User: The site on the putative deoxyribonuclease YcfH from Bacteroidota is mostly loops, with aromatic rings set among charged side chains. How can a minibinder cover those rings while satisfying the polar groups around them?

Target: MRLIDTHSHIYSEEFSADRDEVISRALTAGVEHIFMPNVDSTSIAAMLETRNKWPELCHVMMGVHPTSVNANYRDELAVFDKNIDDNFYVAVGEIGIDLYWDKTYLNQQRTVFEHQIDVAIQKSLPIVIHCRDSFAEVIASLRKFDKSKLRGIFHSFSGVKDQAREIFLSGDFYLGIGGVCTYKNAKFSERLFEIPIDRIVLETDAPYLTPVPFRGKRNEPAYLVYVAKKLASVYKIEEYELAEQTSKNAENLFLM

Starting binder: MEYDLKYIDPEYLIDVPEEVTPELLARVLGARGGISRRQHRRQFERRGLAYDEEAERLYDRYVR

Folding the sequences together gives this model.
């Protein structure tokens, strides 16, 4: 069974003591690719160091995460603009709007989000979207662009069928499904079968959002097997078939 | 010992063995780290919790 983790922050400090073991467990579990979205200017060095150590496994994205956007957002955009010209970035991410934590900087988040979308279009790169309590705002920003040029992932999707339809009308998008789909109160997961499986990609969002049965432990890419197991049950197919289809979906997006 | 609150997202507290209380929320926010007073207040407001003197003490105790 082969797996692709489309969204993981394994470069983060939470893994500094045992990152090698985390990688070894991921390979043993069948994880063939780990996509690592940037957060902000402070995380670039660790992200690139991790990619350089495992260049066949780990892939990097450049972006400014909406929760890192504040009054000084122009400094972050300058760093983004300087870095995005490097040819090894496979996507623009993590970008978007987060109104779960703080609404103060919505206008700045929108400015940063739309700038990064525009750059992604110019470079023909997919976008990896963070959307938290901000669905209407994210969709409104996407509508400002030619939908035939938009492609990417709505990371950590936990919405309903109508939201998925709106996403698919906005561009060539996949839905990132992670550990939340294993939670008891994850009502959305029981209706995911209504969404075409060829639009689903898997993710961990490590170190966060750890799937059952490891709630309260640090998440890691090897735990993607538990996301795959849950989704195979939802779609009523074998685990290896779910893993293969979602891995092909990710390969289609990232042109591998 | 079962749960490191650092890895529990405040949106998904239902699977935690404790009742969701102002103190549990503050402990989760504090364990995550990097939470400002404004963000702490918003997490209380999202849940319809009063942001009173106890909420401020919980910020100072667990989150700051």

Model: The starting design lays its long N-terminal loop across target residues including Arg132, Tyr183 and Arg215, while side chains from two helices gather around the target's Tyr100 and Trp101. All structures and effects on binding described here are computed predictions, not measurements.

User: What does E11V/I35V do to the binder?

Model: It is expected to reduce affinity, so the starting design remains the baseline. The binder's Glu11 forms a salt bridge with target Arg132 and lies against Tyr100, while binder Ile35 touches target Trp101. Valine has no charge and a shorter reach, so either loop mutation could matter, but the mutant cannot be placed reliably on the target.

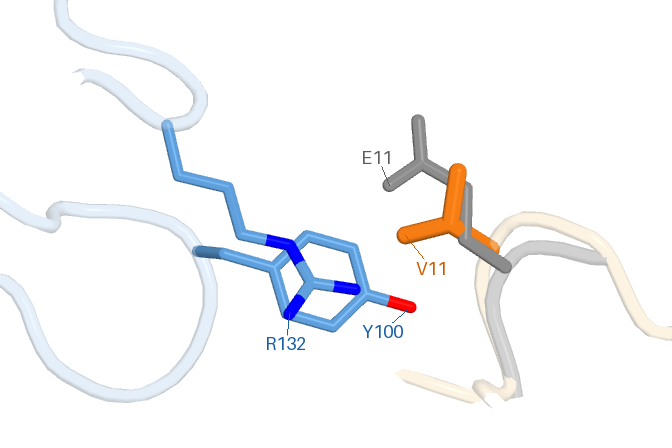
E11V near target Tyr100 and Arg132, with the old side chain gray, the new one orange and target residues blue. Each close-up shows one of several predicted models, with close polar atoms joined by dashes; only those that persist from model to model count as bonds in the text.

User: And D4Y/Q43L?

Model: A large drop in affinity is expected. Binder Asp4 makes a backbone hydrogen bond with target Gly216, and Gln43, in the binder's second helix, hydrogen-bonds to target Tyr100. Leucine cannot replace that amide's bonds, though with two mutations and an uncertain binding mode, the cause is unresolved.

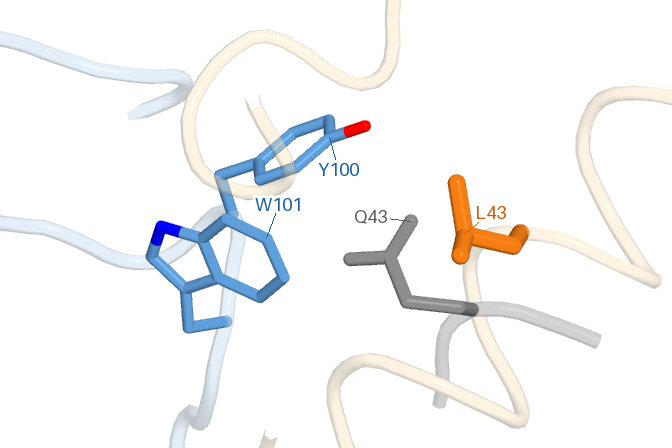
Q43L beside target Tyr100 and Trp101, with the mutant superimposed on the earlier pose.

User: What about Y3H/Y7E?

Model: This pair is expected to reduce affinity sharply. In the binder's loop, Tyr3 rests on target Arg215 and Gly216, and Tyr7 on target Glu14, Pro207, Lys217 and Arg218. The mutant has no dependable placement. Lost ring surface may be responsible, as may a new negative charge near the target's Glu14.

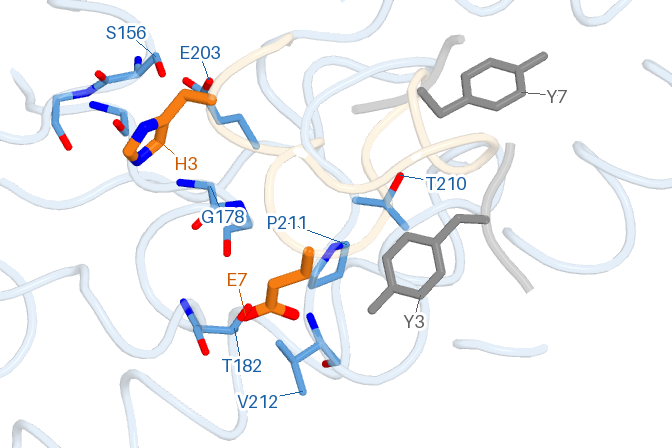
Y3H/Y7E overlaid on the earlier pose, with target residues including Phe157, Thr182, Glu203 and Pro211.

User: How does I14K/R47L fare?

Model: It is expected to enhance affinity and becomes the baseline. Where binder Ile14 leans on target Asn185, Lys14 hydrogen-bonds to it through the backbone. Neighboring Asp15 also gains a hydrogen bond to Asn185, giving up packing against target Lys184 and a salt bridge with Arg215. In the binder's second helix, Arg47 only grazes target Tyr100, and Leu47 has no lasting contact. The loop may be better seated, but neither mutation can be credited alone.

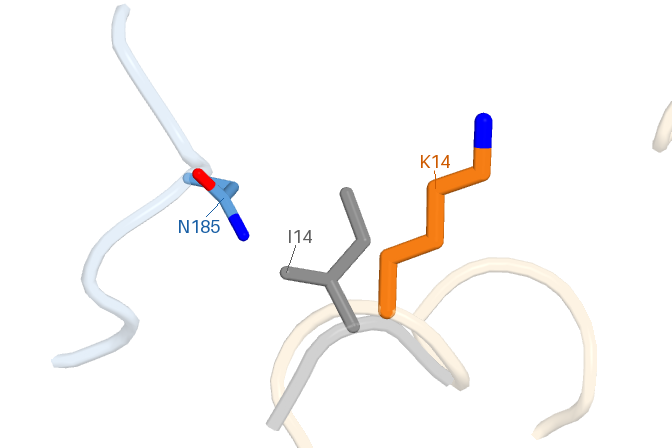
I14K beside target Asn185.

User: What happens with K6F?

Model: Affinity is expected to stay about the same, so Lys6 is kept. This binder loop residue skims target Glu14 and Tyr208, whereas phenylalanine settles against Glu14. A ring beside a charged side chain apparently adds little.

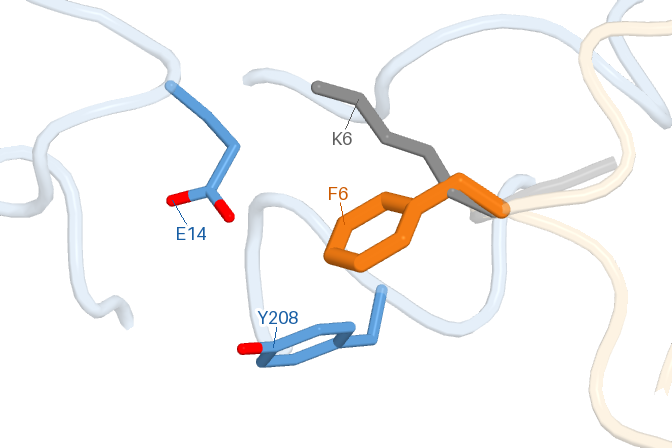
K6F with target Glu14 and Tyr208.

User: And Y59F?

Model: No real change in affinity is predicted, and the baseline stands. Neither ring at this position in the binder's third helix keeps contact with the target, which probably explains why the hydroxyl is dispensable.

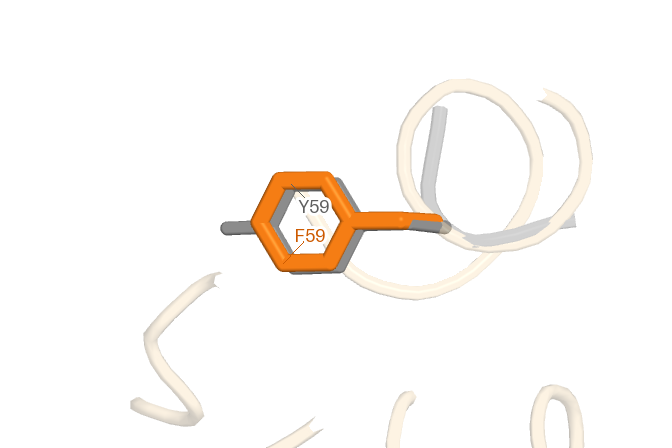
Y59F, with no target residue close enough to draw.

User: What does S36T do?

Model: It leaves expected affinity essentially unchanged and is not adopted. Threonine adds a methyl group to a binder loop position where neither it nor serine steadily engages the target.

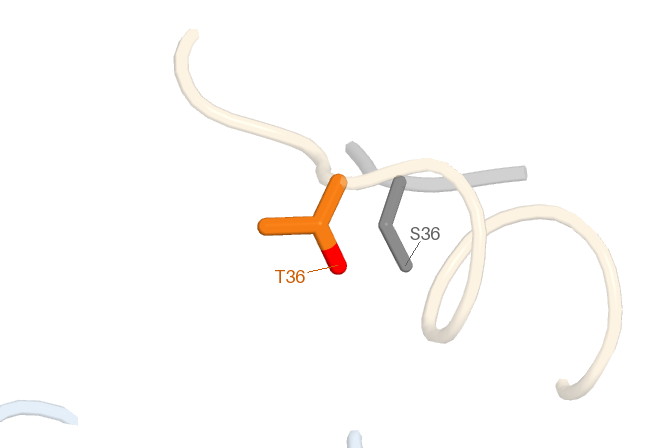
S36T, with no target residue within drawing range.

User: How about E2D/Q43L?

Model: This mutant is expected to reduce affinity. Binder Glu2 has a backbone hydrogen bond to target Lys217, which Asp2 hardly reaches. Binder Leu43 still lies against target Tyr100 and Trp101 but lacks glutamine's hydrogen bond to Tyr100. Hydrophobic contact may be insufficient there, although the loss at position 2 could also account for the result.

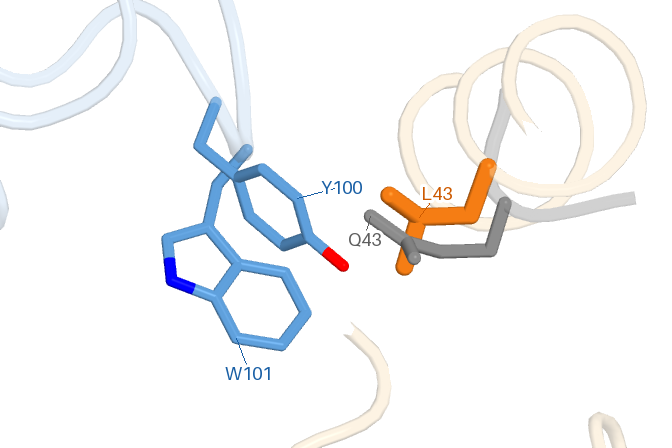
Q43L against target Tyr100 and Trp101.

User: What about D15Q?

Model: Expected affinity falls steeply. In the baseline, the binder's Asp15 hydrogen-bonds to the backbones of target Lys184 and Asn185, and to the Asn185 side chain. Glutamine stays against target Tyr183 and Asn185 but loses those bonds, and binder Lys14 loses its own bond to Asn185. A short carboxylate seems to fit this target loop in a way that a longer, neutral amide cannot.

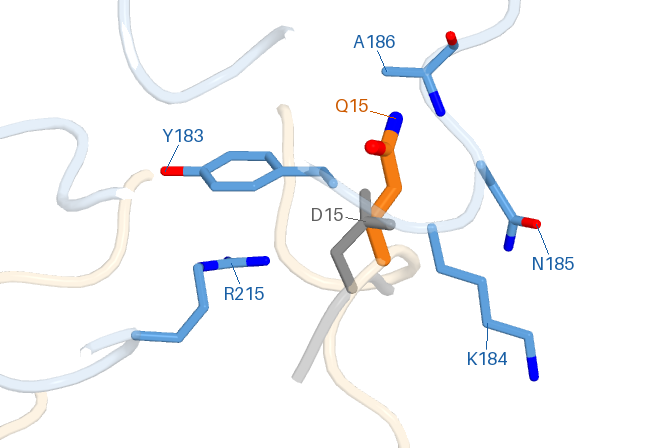
D15Q among target Tyr183, Lys184, Asn185, Ala186 and Arg215.

User: And D9M/R42F?

Model: Together they are expected to reduce affinity greatly. Asp9 in the binder's loop pairs with target Arg132, and Arg42 in its second helix hydrogen-bonds to the backbones of target Leu99 and Tyr100. Neither nonpolar replacement can supply those interactions, which is a plausible explanation, although the mutant's position on the target is uncertain.

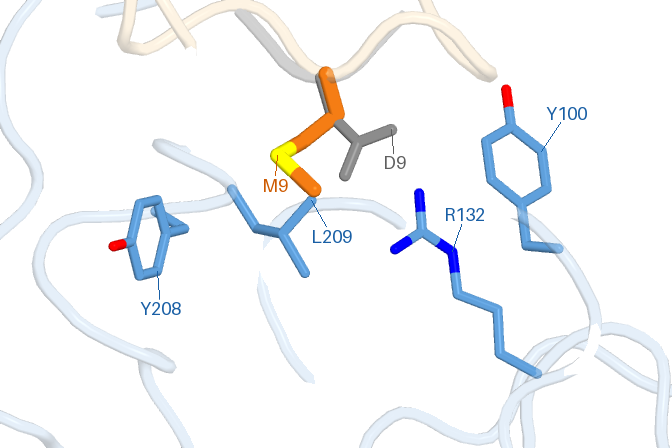
D9M near target Tyr100, Arg132, Tyr208 and Leu209.

User: What comes of I8V/D9I?

Model: Much lower affinity is predicted. Binder Ile8 sits against target Gly216, which the smaller valine only brushes. Binder Ile9 touches target Tyr208 and Leu209 but forfeits aspartate's salt bridge with Arg132. The added hydrophobic contact apparently cannot make up for these losses.

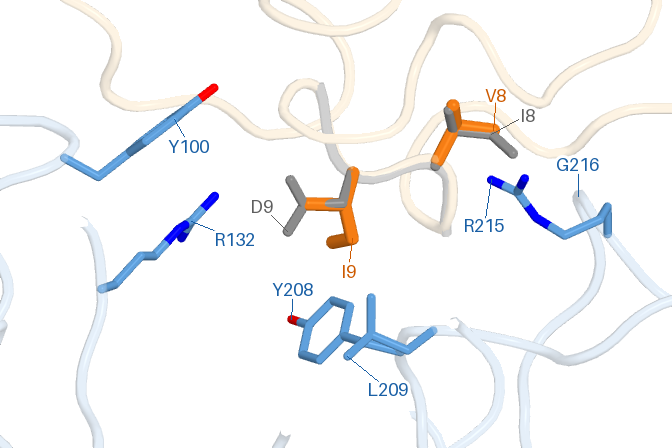
I8V/D9I with target residues including Arg132, Tyr208, Leu209 and Gly216.

User: How does Y12K fare?

Model: It is expected to reduce affinity severely. Tyr12 in the binder's loop nestles against target Val180, Tyr183 and Leu209, a largely hydrophobic patch. No reliable complex emerges with lysine, whose flexible, charged side chain is probably a poor substitute for a flat ring there.

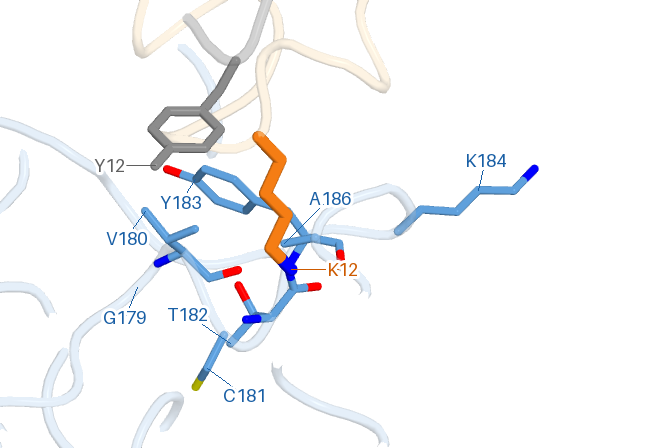
Y12K superimposed on the earlier pose, with target residues including Val180, Tyr183 and Lys184.

User: And Y12L/R46L?

Model: A large loss of affinity is expected here too. Leucine keeps binder position 12 hydrophobic but removes the ring, while at position 46, in the second helix, it replaces an arginine that lies on target Tyr100 and pairs with Asp133. The mutant's placement is unclear, and either change could be responsible.

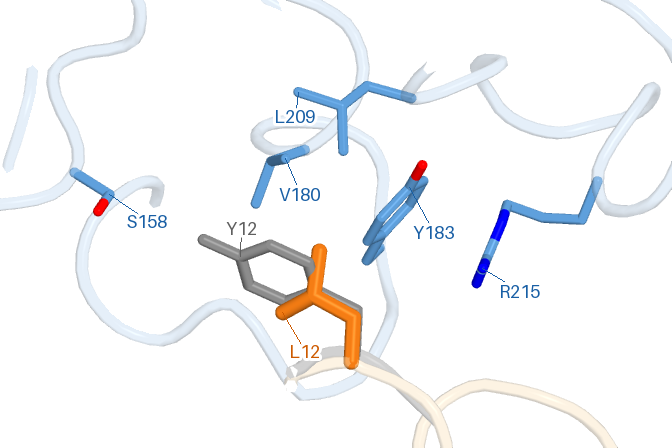
Y12L with target Ser158, Val180, Tyr183, Leu209 and Arg215.

User: What does V16L/L29A do?

Model: It is expected to reduce affinity, so the baseline is unchanged. In the binder's loop, Leu16 rests on target Arg215, which valine scarcely reaches. In its first helix, however, Ala29 loses leucine's contact with target Trp101. Binder Arg32 also leaves that ring, and binder Gln43 loses its hydrogen bond to target Tyr100. Loosening around these aromatic residues may explain the result.

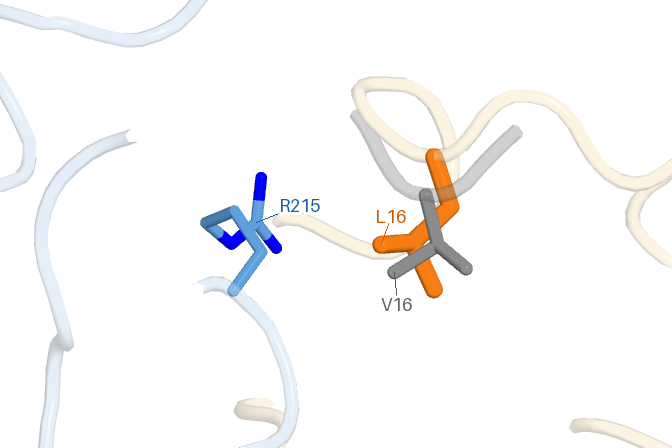
V16L beside target Arg215.

User: What about K14Y?

Model: Predicted affinity is about level, and Lys14 stays. Tyrosine makes the same hydrogen bond to target Asn185. That bond comes from the binder's backbone, which may be why two such different side chains serve equally well.

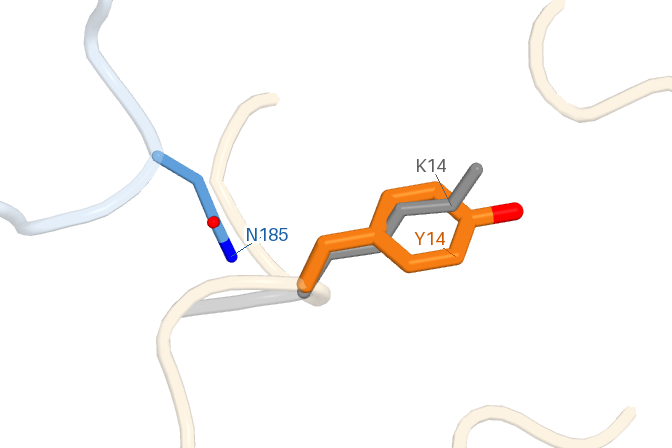
K14Y next to target Asn185.

User: And I8E/D9M?

Model: Affinity is expected to drop substantially. The binder trades Ile8, which contacts target Gly216, for an acid, and loses the Asp9 carboxylate that pairs with target Arg132. The new contacts cannot be established, but a negative charge one position earlier does not appear to compensate.

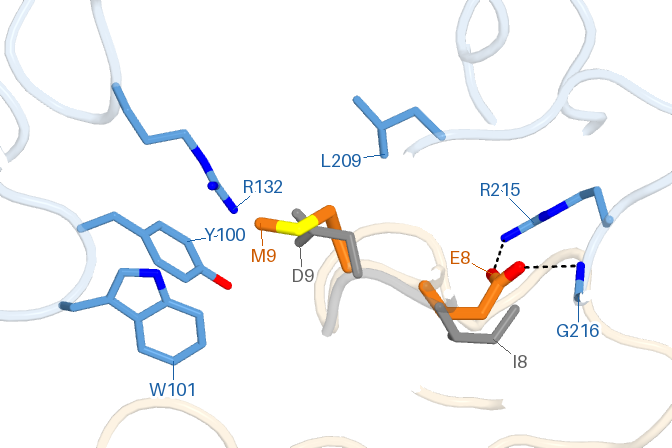
I8E/D9M with target residues including Arg132, Leu209, Arg215 and Gly216.

User: What does V16L do alone?

Model: It is expected to enhance affinity, and it joins I14K/R47L in the baseline. One carbon larger than valine, binder Leu16 turns a glancing touch into packing against target Arg215, plausibly using the hydrocarbon part of the arginine. A salt bridge also appears between binder Lys6 and target Glu14, but it occurs in unfavorable mutants too, so it is a weaker explanation. This result points to L29A as the liability in V16L/L29A.

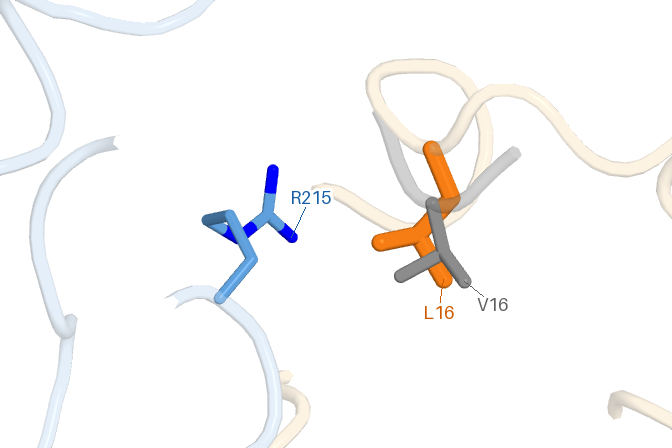
V16L with target Arg215.

User: How about L16R?

Model: This mutation is expected to reduce affinity strongly, so Leu16 is retained. The binder's new arginine keeps no steady contact with the target, perhaps because target Arg215 repels it. Nearby, binder Tyr3 loses contact with Arg215, and binder Asp15 loses both its packing against target Tyr183 and its hydrogen bond to the Asn185 backbone.

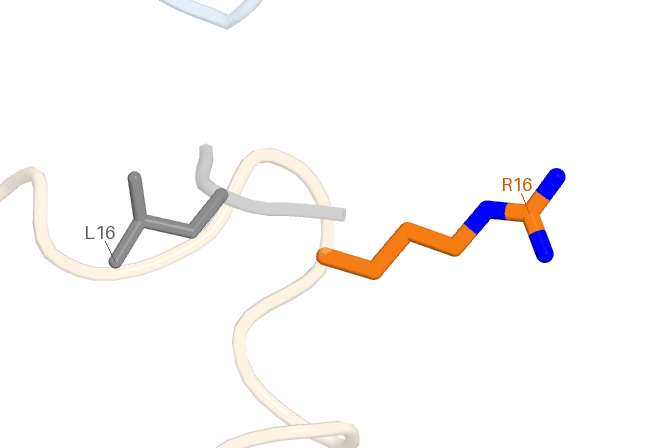
L16R with the old binder overlaid on the new pose and no target residue close enough to draw.

User: Which design is best overall?

Model: The binder carrying I14K/V16L/R47L has a confidently modelled interface and is expected to have far higher affinity than the start.

Its sequence: MEYDLKYIDPEYLKDLPEEVTPELLARVLGARGGISRRQHRRQFERLGLAYDEEAERLYDRYVR

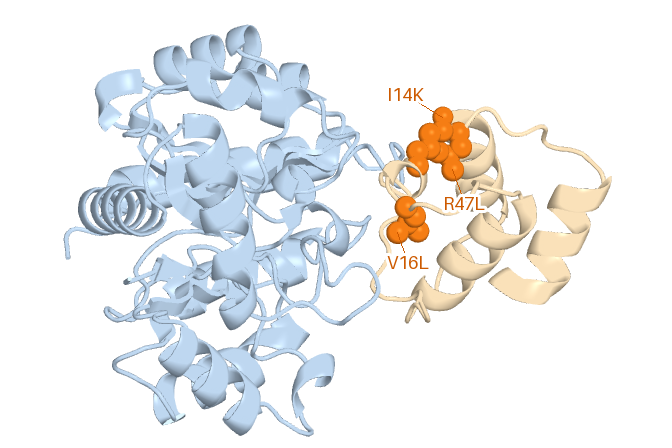
The whole final complex, with the target pale blue, the binder pale orange and the I14K/V16L/R47L side chains as orange spheres.

User: What does this target want from a binder?

Model: The predictions favor a loop that combines short acids with well-placed hydrophobic side chains. Single mutations give the clearest evidence: binder Tyr12 against target Val180, Tyr183 and Leu209, binder Asp15 hydrogen-bonding at target Asn185, and binder Leu16 against target Arg215. They argue against a positive charge at position 12 or 16, and against glutamine at 15.

Paired mutations suggest, less firmly, keeping the binder's Asp9 and Glu11 for target Arg132, and its Tyr3, Tyr7 and Ile8 along the target loop around Gly216. Near the target's Tyr100 and Trp101, the favored binder offers hydrophobic bulk from Leu29 and Ile35, hydrogen bonds from Arg42 and Gln43, and a salt bridge from Arg46 to target Asp133.

Binder positions 6, 36 and 59 tolerate the replacements tried, and position 14 takes lysine or tyrosine alike. Elsewhere, the predictions favor extending hydrophobic contact where a side chain falls just short, and generally disfavor giving up a side chain's salt bridge or hydrogen bond to get it.